A protein surface that mixes exposed aromatic rings with basic side chains poses a double problem. A binder has to cover the rings, yet any polar group it shields from water needs a new partner. The target here, a bacterial DUF1801 domain-containing protein, presents such a site, with tyrosines, histidines, lysines and arginines spread mostly over strands and loops.

The target sequence is: MTVDEYIVASPDVARPILRRIREMAVVLCPDAHETISYKMPALRQGRVFLYYAGFKHHIGIYPPVKAPAELVEALKPHRGPKGNLQFRYADGIPYDLVERVILSLHTEYASGAASAGAESRQ

The starting minibinder, 93 residues long, is: SDEEEEEEIDELIVQLMWVAEEIEDLVDEEDRERIEELFDKAIDRIFEEAGDDIEELIVKLAKLVKMMLFMREELKEGFDVEEVIERFEKEPE

Co-folded model of the target and the binder:
């Protein structure tokens, strides 16, 4: 299964959202490679640092975000008990927040992720 | 309720990821890729077996969490990585 095949098979509401998240992640993380892991789209740079899935009612993004504290605070309306991120379609997808999540996960988990923090600074 | 079941799946995925991270930290880098492939294969099988049955998916993912927790404990006790992997593959349910 490819990322394209996953997106085509996803719920109608999810498809354009998944395409946008995919495009965002690839642009933000140009040294990463797309793969399928946990039966969902993922990005690897040394190790897998981002997983995202389209469910019937929400987008799931994994793994949980640990830092920075202000991002964790901003994510609280979208976090379940285990830190699992759920972005409900009915609420609208906060793409600026998703971008911050992608960058945070890349910094935390990706091999050779330099401090490309120029994008995360004002 | 589909939403509650989707939330439970999200939580199980996070649990799997936490345990997988712990296991990967217990093994050498050369074994890490094999361990990742082992878990991806187990997860693929679970999704194939459950199909559209979300309740069965939840049950099978929860069982996988238990199997991975057992693997983690064996590795902490110093069991040989090859033997631990072989035991995990023998009990894919």
């Amino acid at each position: 299964m490819t990322v394209d095949e996953y997106i085509v098979a996803s719920p109608d509401v999810a498809r354009p959202i998944l395409r946008r998240i995919r495009e965002m992640a690839v642009v933000l993380c140009p040294d990463a490679h797309e793969t399928i892991s946990y039966k969902m789209p993922a990005l690897r740079q040394g190790r897998v640092f981002l997983y995202y899935a389209g469910f019937k009612h929400h987008i799931g993004i994994y793994p949980p975000v640990k830092a920075p504290a202000e991002l964790v605070e901003a994510l609280k309306p979208h976090r379940g008990p285990k830190g699992n991120l759920q972005f409900r379609y009915a609420d609208g997808i906060p793409y600026d927040l998703v971008e911050r999540v992608i960058l945070s996960l890349h910094t935390e988990y990706a091999s050779g992720a330099a401090s490309a923090g120029a994008e995360s600074r004002q | 309720s589909d939403e509650e079941e989707e939330e439970e799946i999200d939580e199980l995925i996070v649990q799997l990821m936490w345990v997988a991270e712990e296991i990967e930290d217990l093994v050498d880098e050369e074994d890490r890729e094999r361990i990742e492939e082992l878990f991806d294969k187990a997860i693929d099988r679970i999704f194939e077996e459950a199909g559209d049955d979300i309740e069965e998916l939840i049950v099978k993912l929860a069982k996988l969490v238990k199997m991975m927790l057992f693997m983690r404990e064996e590795l902490k006790e110093g069991f040989d990585v090859e033997e631990v992997i072989e035991r995990f593959e023998k009990e894919p349910e």

All structures and binding outcomes here are computed, and none has been checked by experiment. In the starting model, binder helix 1 lays I13, V14, L16 and M17 across a target patch that includes Y38, M40, Y51 and Y62. Earlier in that helix, E6 and D10 form hydrogen bonds around target H58, while helix 2 reaches target S37, Y38, K39 and R44. Each mutant is made from the working design, meaning the best so far, and is compared with it. Changes always refer to the binder.

The first mutant, L16E, leaves predicted affinity about where it was. The glutamate, in helix 1, still lies against target Y38 and adds a hydrogen bond to it, but helix 2 loses its salt bridge to target R44 and its hydrogen bond to target S37. Gains and losses may cancel, and the change is not kept.

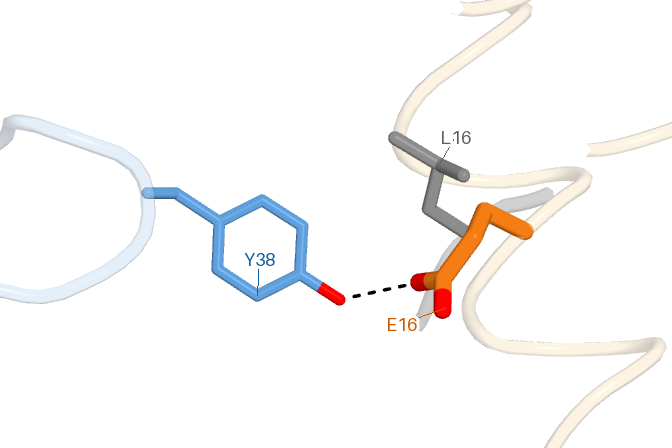
L16E beside target Y38, with the old side chain in gray, the new one in orange and the target residue in blue. These views use one predicted model apiece and draw its polar contacts as dashes; the description keeps to bonds found in a majority of the models.

With I13K, computed binding drops sharply. The isoleucine rests on target M40 and Y62, whereas the lysine only grazes its neighbors, and binder E6 loses hydrogen bonds to target H57 and H58. A charged, flexible side chain is probably a poor substitute for hydrocarbon on this largely nonpolar patch.

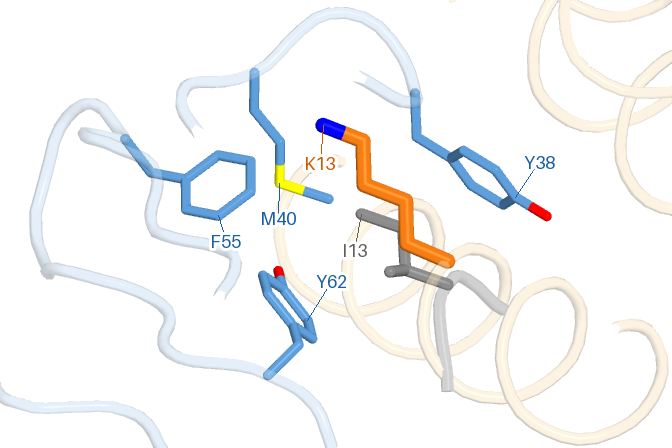
I13K with target Y38, M40, F55 and Y62.

D10N/Q15L/M17F is strongly disfavored by the calculation. No reliable bound arrangement emerges, so the new contacts cannot be read. Beforehand, binder D10 hydrogen-bonds to target H58, Y62 and Q86, binder Q15 touches target K82, and binder M17 sits among the target's tyrosines. Lost charge or added bulk could be responsible, but the three changes cannot be separated.

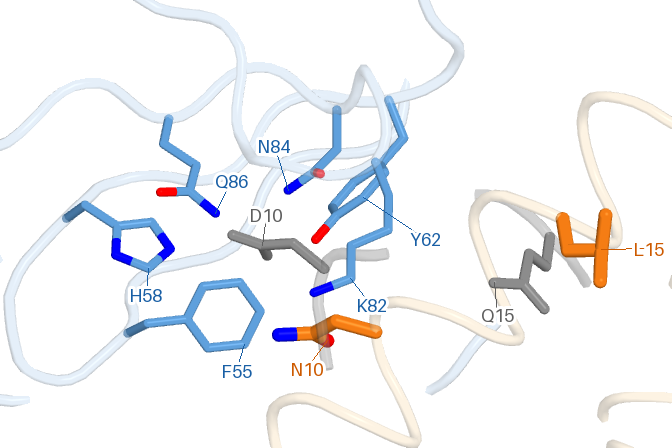
D10N and Q15L with target F55, H58, Y62, K82, N84 and Q86.

D44E makes no appreciable difference to the prediction. On helix 2, the aspartate scarcely reaches target K39, and the longer glutamate lies against it. Extra contact with a flexible lysine seems to be worth little, so the working design keeps D44.

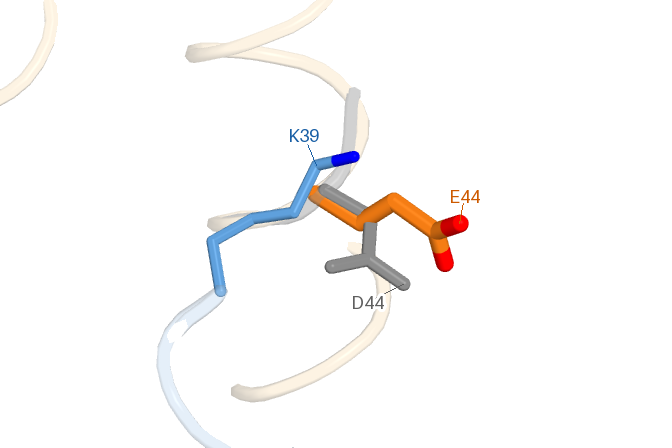
D44E beside target K39.

E21I/R32I/D44I is predicted to bind more weakly. Binder I21 gains contact with target Y109, and removing binder R32 relieves a close approach to the like charge of target R47. However, neither new isoleucine on helix 2 finds a steady partner, and binder E6, I9 and D10 each lose contact at the early end of helix 1. Nonpolar side chains presumably help only where they have a surface to cover.

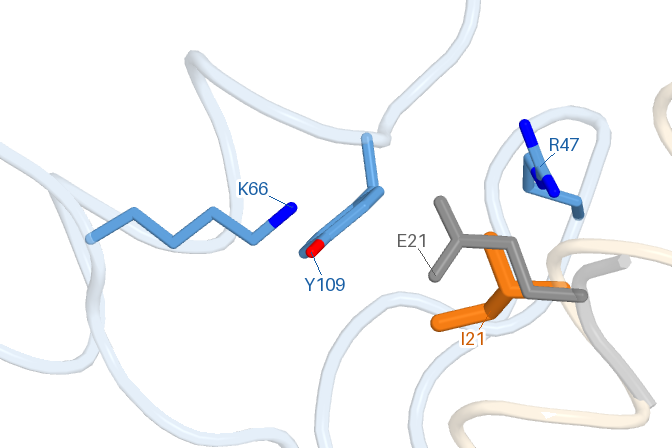
E21I with target R47, K66 and Y109.

D2N/E6Y/R32Y comes out far behind in the prediction. The binder adopts a different pose, in which none of the new residues holds steady contact. Gone are the salt bridge from binder D2 to target K56 and the hydrogen bonds from binder E6 to target K56, H57 and H58. These may help position helix 1, although no single change can be blamed.

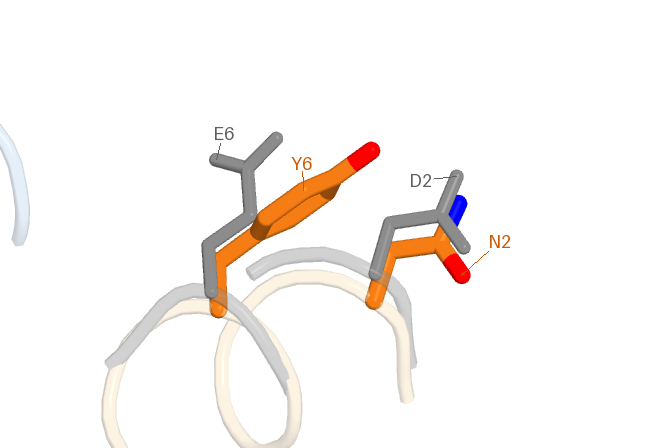
E6Y and D2N, with the old binder laid onto the new pose and no target residue near enough to draw.

Predicted affinity falls with I13V. Valine keeps the contact with target Y62 and picks up target Y38, but no longer rests on target M40. Since it is simply isoleucine shortened by one carbon, the result suggests that position 13 needs reach as well as nonpolar character.

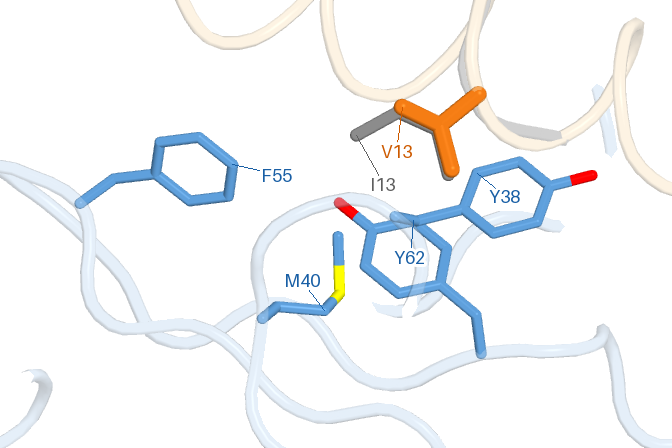
I13V with target Y38, M40, F55 and Y62.

For D2Q/E24V/F47Q, computed binding goes down steeply. The changes remove an acid paired with target K56, another at the edge of target R47, and a ring lying against target K39. Weaker attraction to a basic surface is a plausible cause, but the mutant cannot be placed with enough confidence to tell.

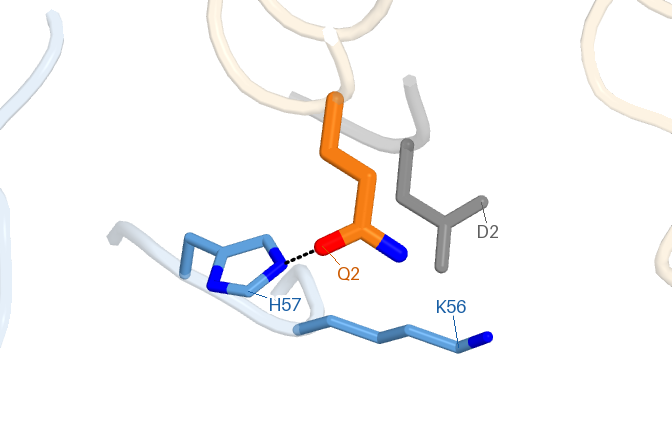
D2Q with target K56 and H57.

E11D/V14F/F47M is predicted to bind much more weakly. Binder F14 meets the same target residues as the valine did (Y62, P64, K82 and N84), binder M47 still touches target K39, and the shorter D11 loses target P81. Binder E6 also loses its hydrogen bond to target H58. A large ring in a valine's space may shift the helix, though this mutant does not isolate that effect.

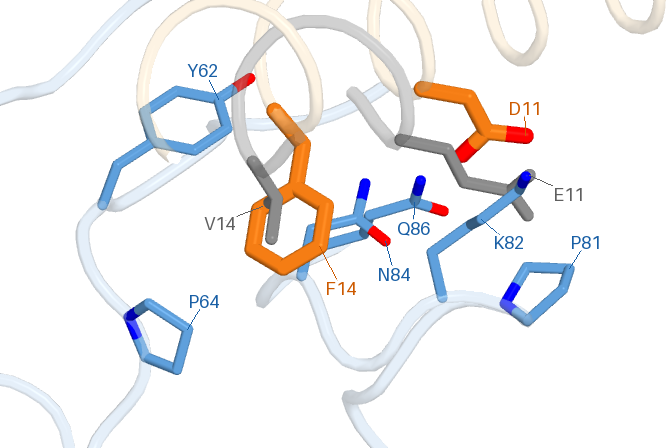
V14F and E11D with target Y62, P64, P81, K82, N84 and Q86.

E6Q brings a large fall in predicted affinity. Glutamine stays against target F55 and H58, but loses the hydrogen bonds to H58 and to the backbone of target K56 and H57. The salt bridge from binder D2 goes too. As the two side chains are nearly the same size, the charged carboxylate, a stronger acceptor, is probably what secures this end of the helix in the starting design.

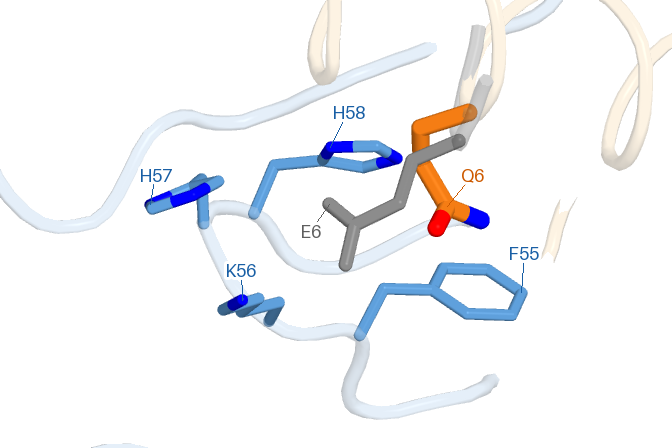
E6Q with target F55, K56, H57 and H58.

A20Q is predicted to bind much more tightly. Alanine, farther along helix 1, hardly reaches target Y38, whereas glutamine spans the gap and hydrogen-bonds to it. The likely advantage is that the bond comes with no loss elsewhere, unlike the one L16E makes to the same tyrosine. This mutant becomes the working design.

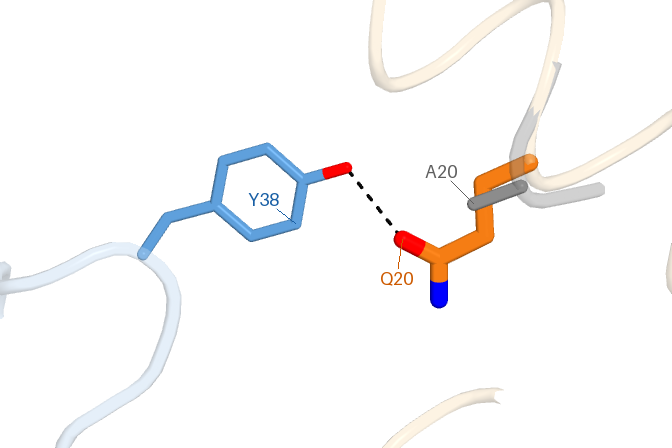
A20Q beside target Y38.

On this background, the calculation strongly disfavors L16Y. Tyrosine touches target Y38 just as leucine does, but binder I13 leaves target M40, binder E36 loses its salt bridge to target R44, and binder D40 loses its hydrogen bond to target S37. The rigid ring may be too bulky to let both helices settle.

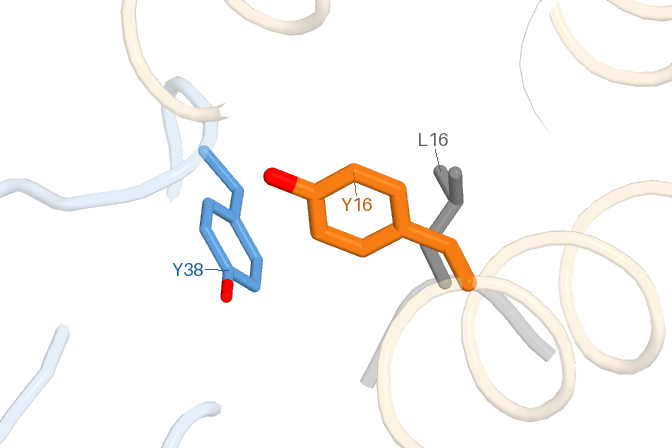
L16Y beside target Y38.

Computed binding holds roughly level with V14T. Threonine keeps the contacts with target P64, K82 and N84 and gives up target Y62, while binder D10 gains target F55. Its similarity to valine in size and branching probably explains the tolerance. The working design retains V14.

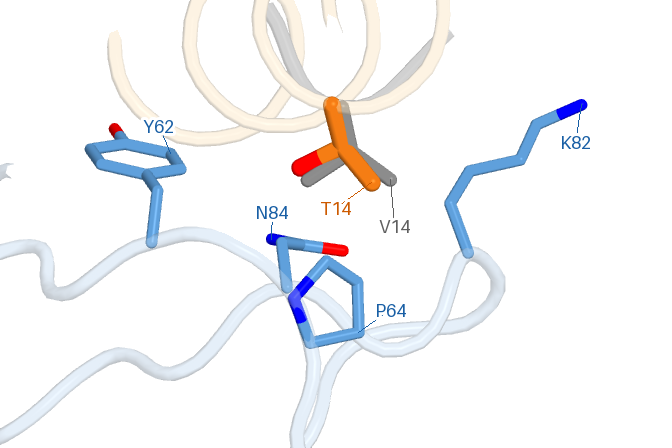
V14T with target Y62, P64, K82 and N84.

D10E/M17I/E21L comes out ahead in the prediction. The longer acid at position 10 keeps the hydrogen bonds to target H58, Y62 and Q86 and adds one to target N84. Binder I17 covers the same residues as the methionine, and L21 trades a salt bridge with target K66 for contact with target R47, P63 and Y109. A richer polar network and wider nonpolar cover may together outweigh the contacts lost by binder D2 and E6. The credit cannot be divided, and all three changes join A20Q in the working design.

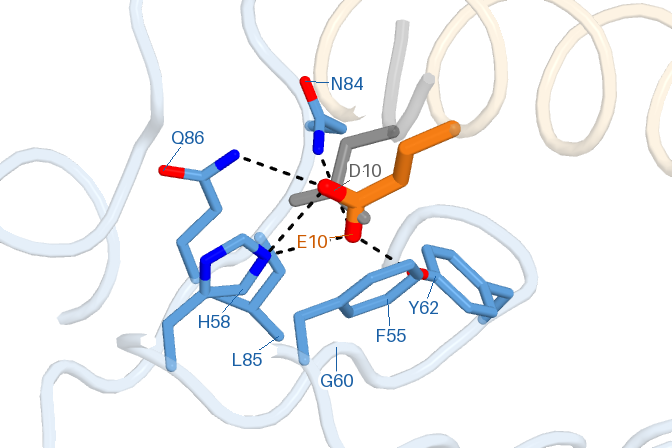
D10E with target F55, H58, G60, Y62, N84, L85 and Q86.

E6V/L16M/L21V leaves predicted affinity essentially unchanged. Binder V6 loses the hydrogen bond to the backbone of target K56, M16 stays on target Y38, and V21 keeps target P63 and Y109 but not R47. Meanwhile, binder Q20 gains a hydrogen bond to target Y51. The contrast with E6Q suggests that E6 matters less once its contacts have thinned, or that the other changes compensate. The mutant is not adopted.

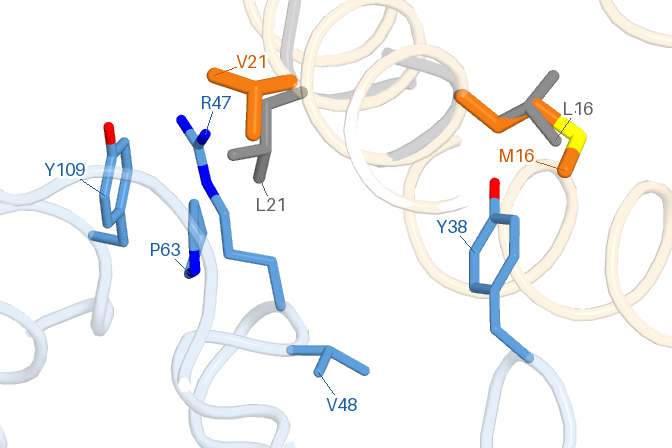
L21V and L16M with target Y38, R47, V48, P63 and Y109.

With E3N/E10R/R32K, predicted affinity falls a long way. Binder R10 still lies against target F55 and H58 but makes none of the glutamate's hydrogen bonds. Binder N3 loses target H57, and K32 remains near the like charge of target R47. Reversing the charge at position 10 is the likeliest cause, although it is not tested alone.

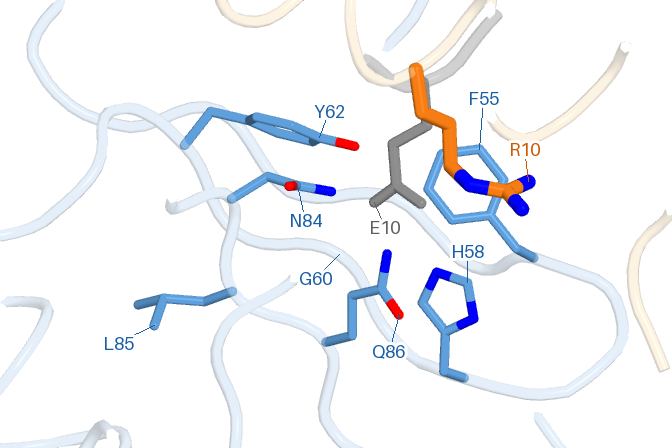
E10R with target F55, H58, G60, Y62, N84, L85 and Q86.

The calculation finds little to choose between I13L/D44K/F47W and the working design, which stays as it is. Binder L13 rests on target M40 in place of Y38, consistent with a need for a nonpolar side chain of this size. Binder W47 keeps contact with target K39, while K44 gives up the salt bridge to it. That bridge appears dispensable, unless the other changes mask its loss.

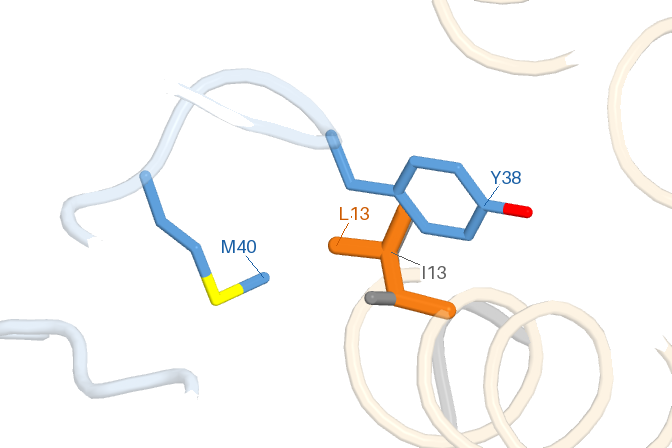
I13L with target Y38 and M40.

Q20R/L21P/R32N is predicted to bind far more weakly. Binder R20 hydrogen-bonds to target S37 and Y51 instead of Y38, P21 retains only target Y109, and N32 has no lasting contact. Proline lacks the backbone NH that a helix needs, so it may distort helix 1, and losing the bond to target Y38 could add to the cost.

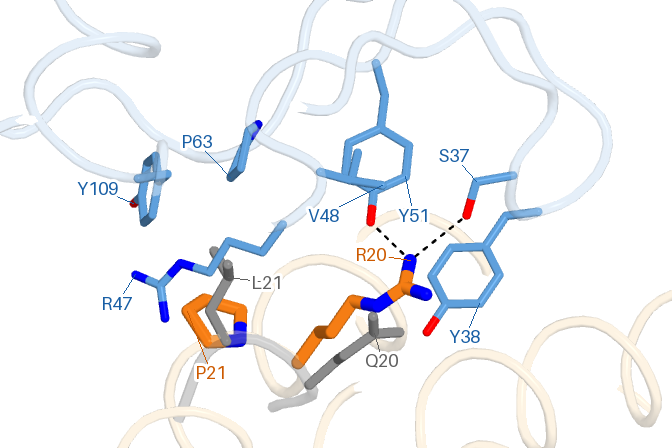
Q20R and L21P with target S37, Y38, R47, V48, Y51, P63 and Y109.

The best design overall is therefore D10E/M17I/A20Q/E21L. Its interface is modelled with confidence, and it is predicted to bind much more tightly than the starting design.

Its sequence is: SDEEEEEEIEELIVQLIWVQLEIEDLVDEEDRERIEELFDKAIDRIFEEAGDDIEELIVKLAKLVKMMLFMREELKEGFDVEEVIERFEKEPE

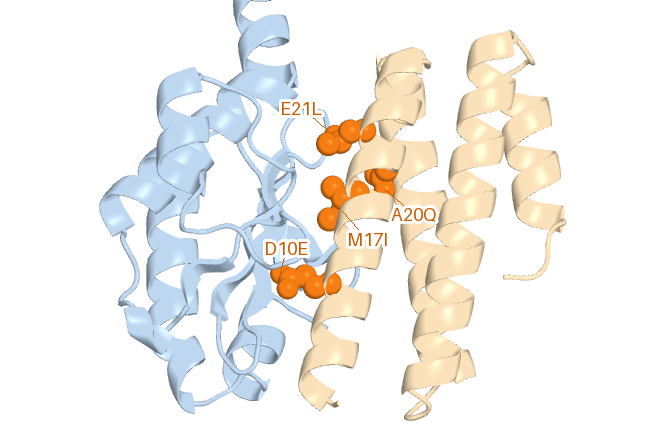
The final complex, with the target in pale blue, the binder in pale orange and side chains that differ from the start as orange spheres.

Against this target, the predictions favor a helix with a nonpolar middle and hydrogen bonds on either side. Binder position 10 is best served by an acid facing target H58, Y62, N84 and Q86. Position 20 favors a glutamine that reaches target Y38, the only gain traced to a single change. Between them, the target's tyrosines and prolines suit isoleucine or leucine at binder position 13, a small branched residue at 14, and isoleucine or methionine at 17. Position 16 accepts leucine, methionine or glutamate, and leucine or valine at 21 extends the cover to target Y109. Around this core, binder E24, D25 and E36 pair with the target's arginines, and glutamate at 6 matters greatly in the starting design, though apparently less in the final one.

The predictions disfavor lysine or a shortened side chain at binder position 13 and a tyrosine at 16. On the less certain evidence of combined changes, they also argue against losing the acid at 10, putting an aromatic ring at 14 or 17, and placing proline within helix 1. They favor new contacts most clearly when the existing ones stay intact.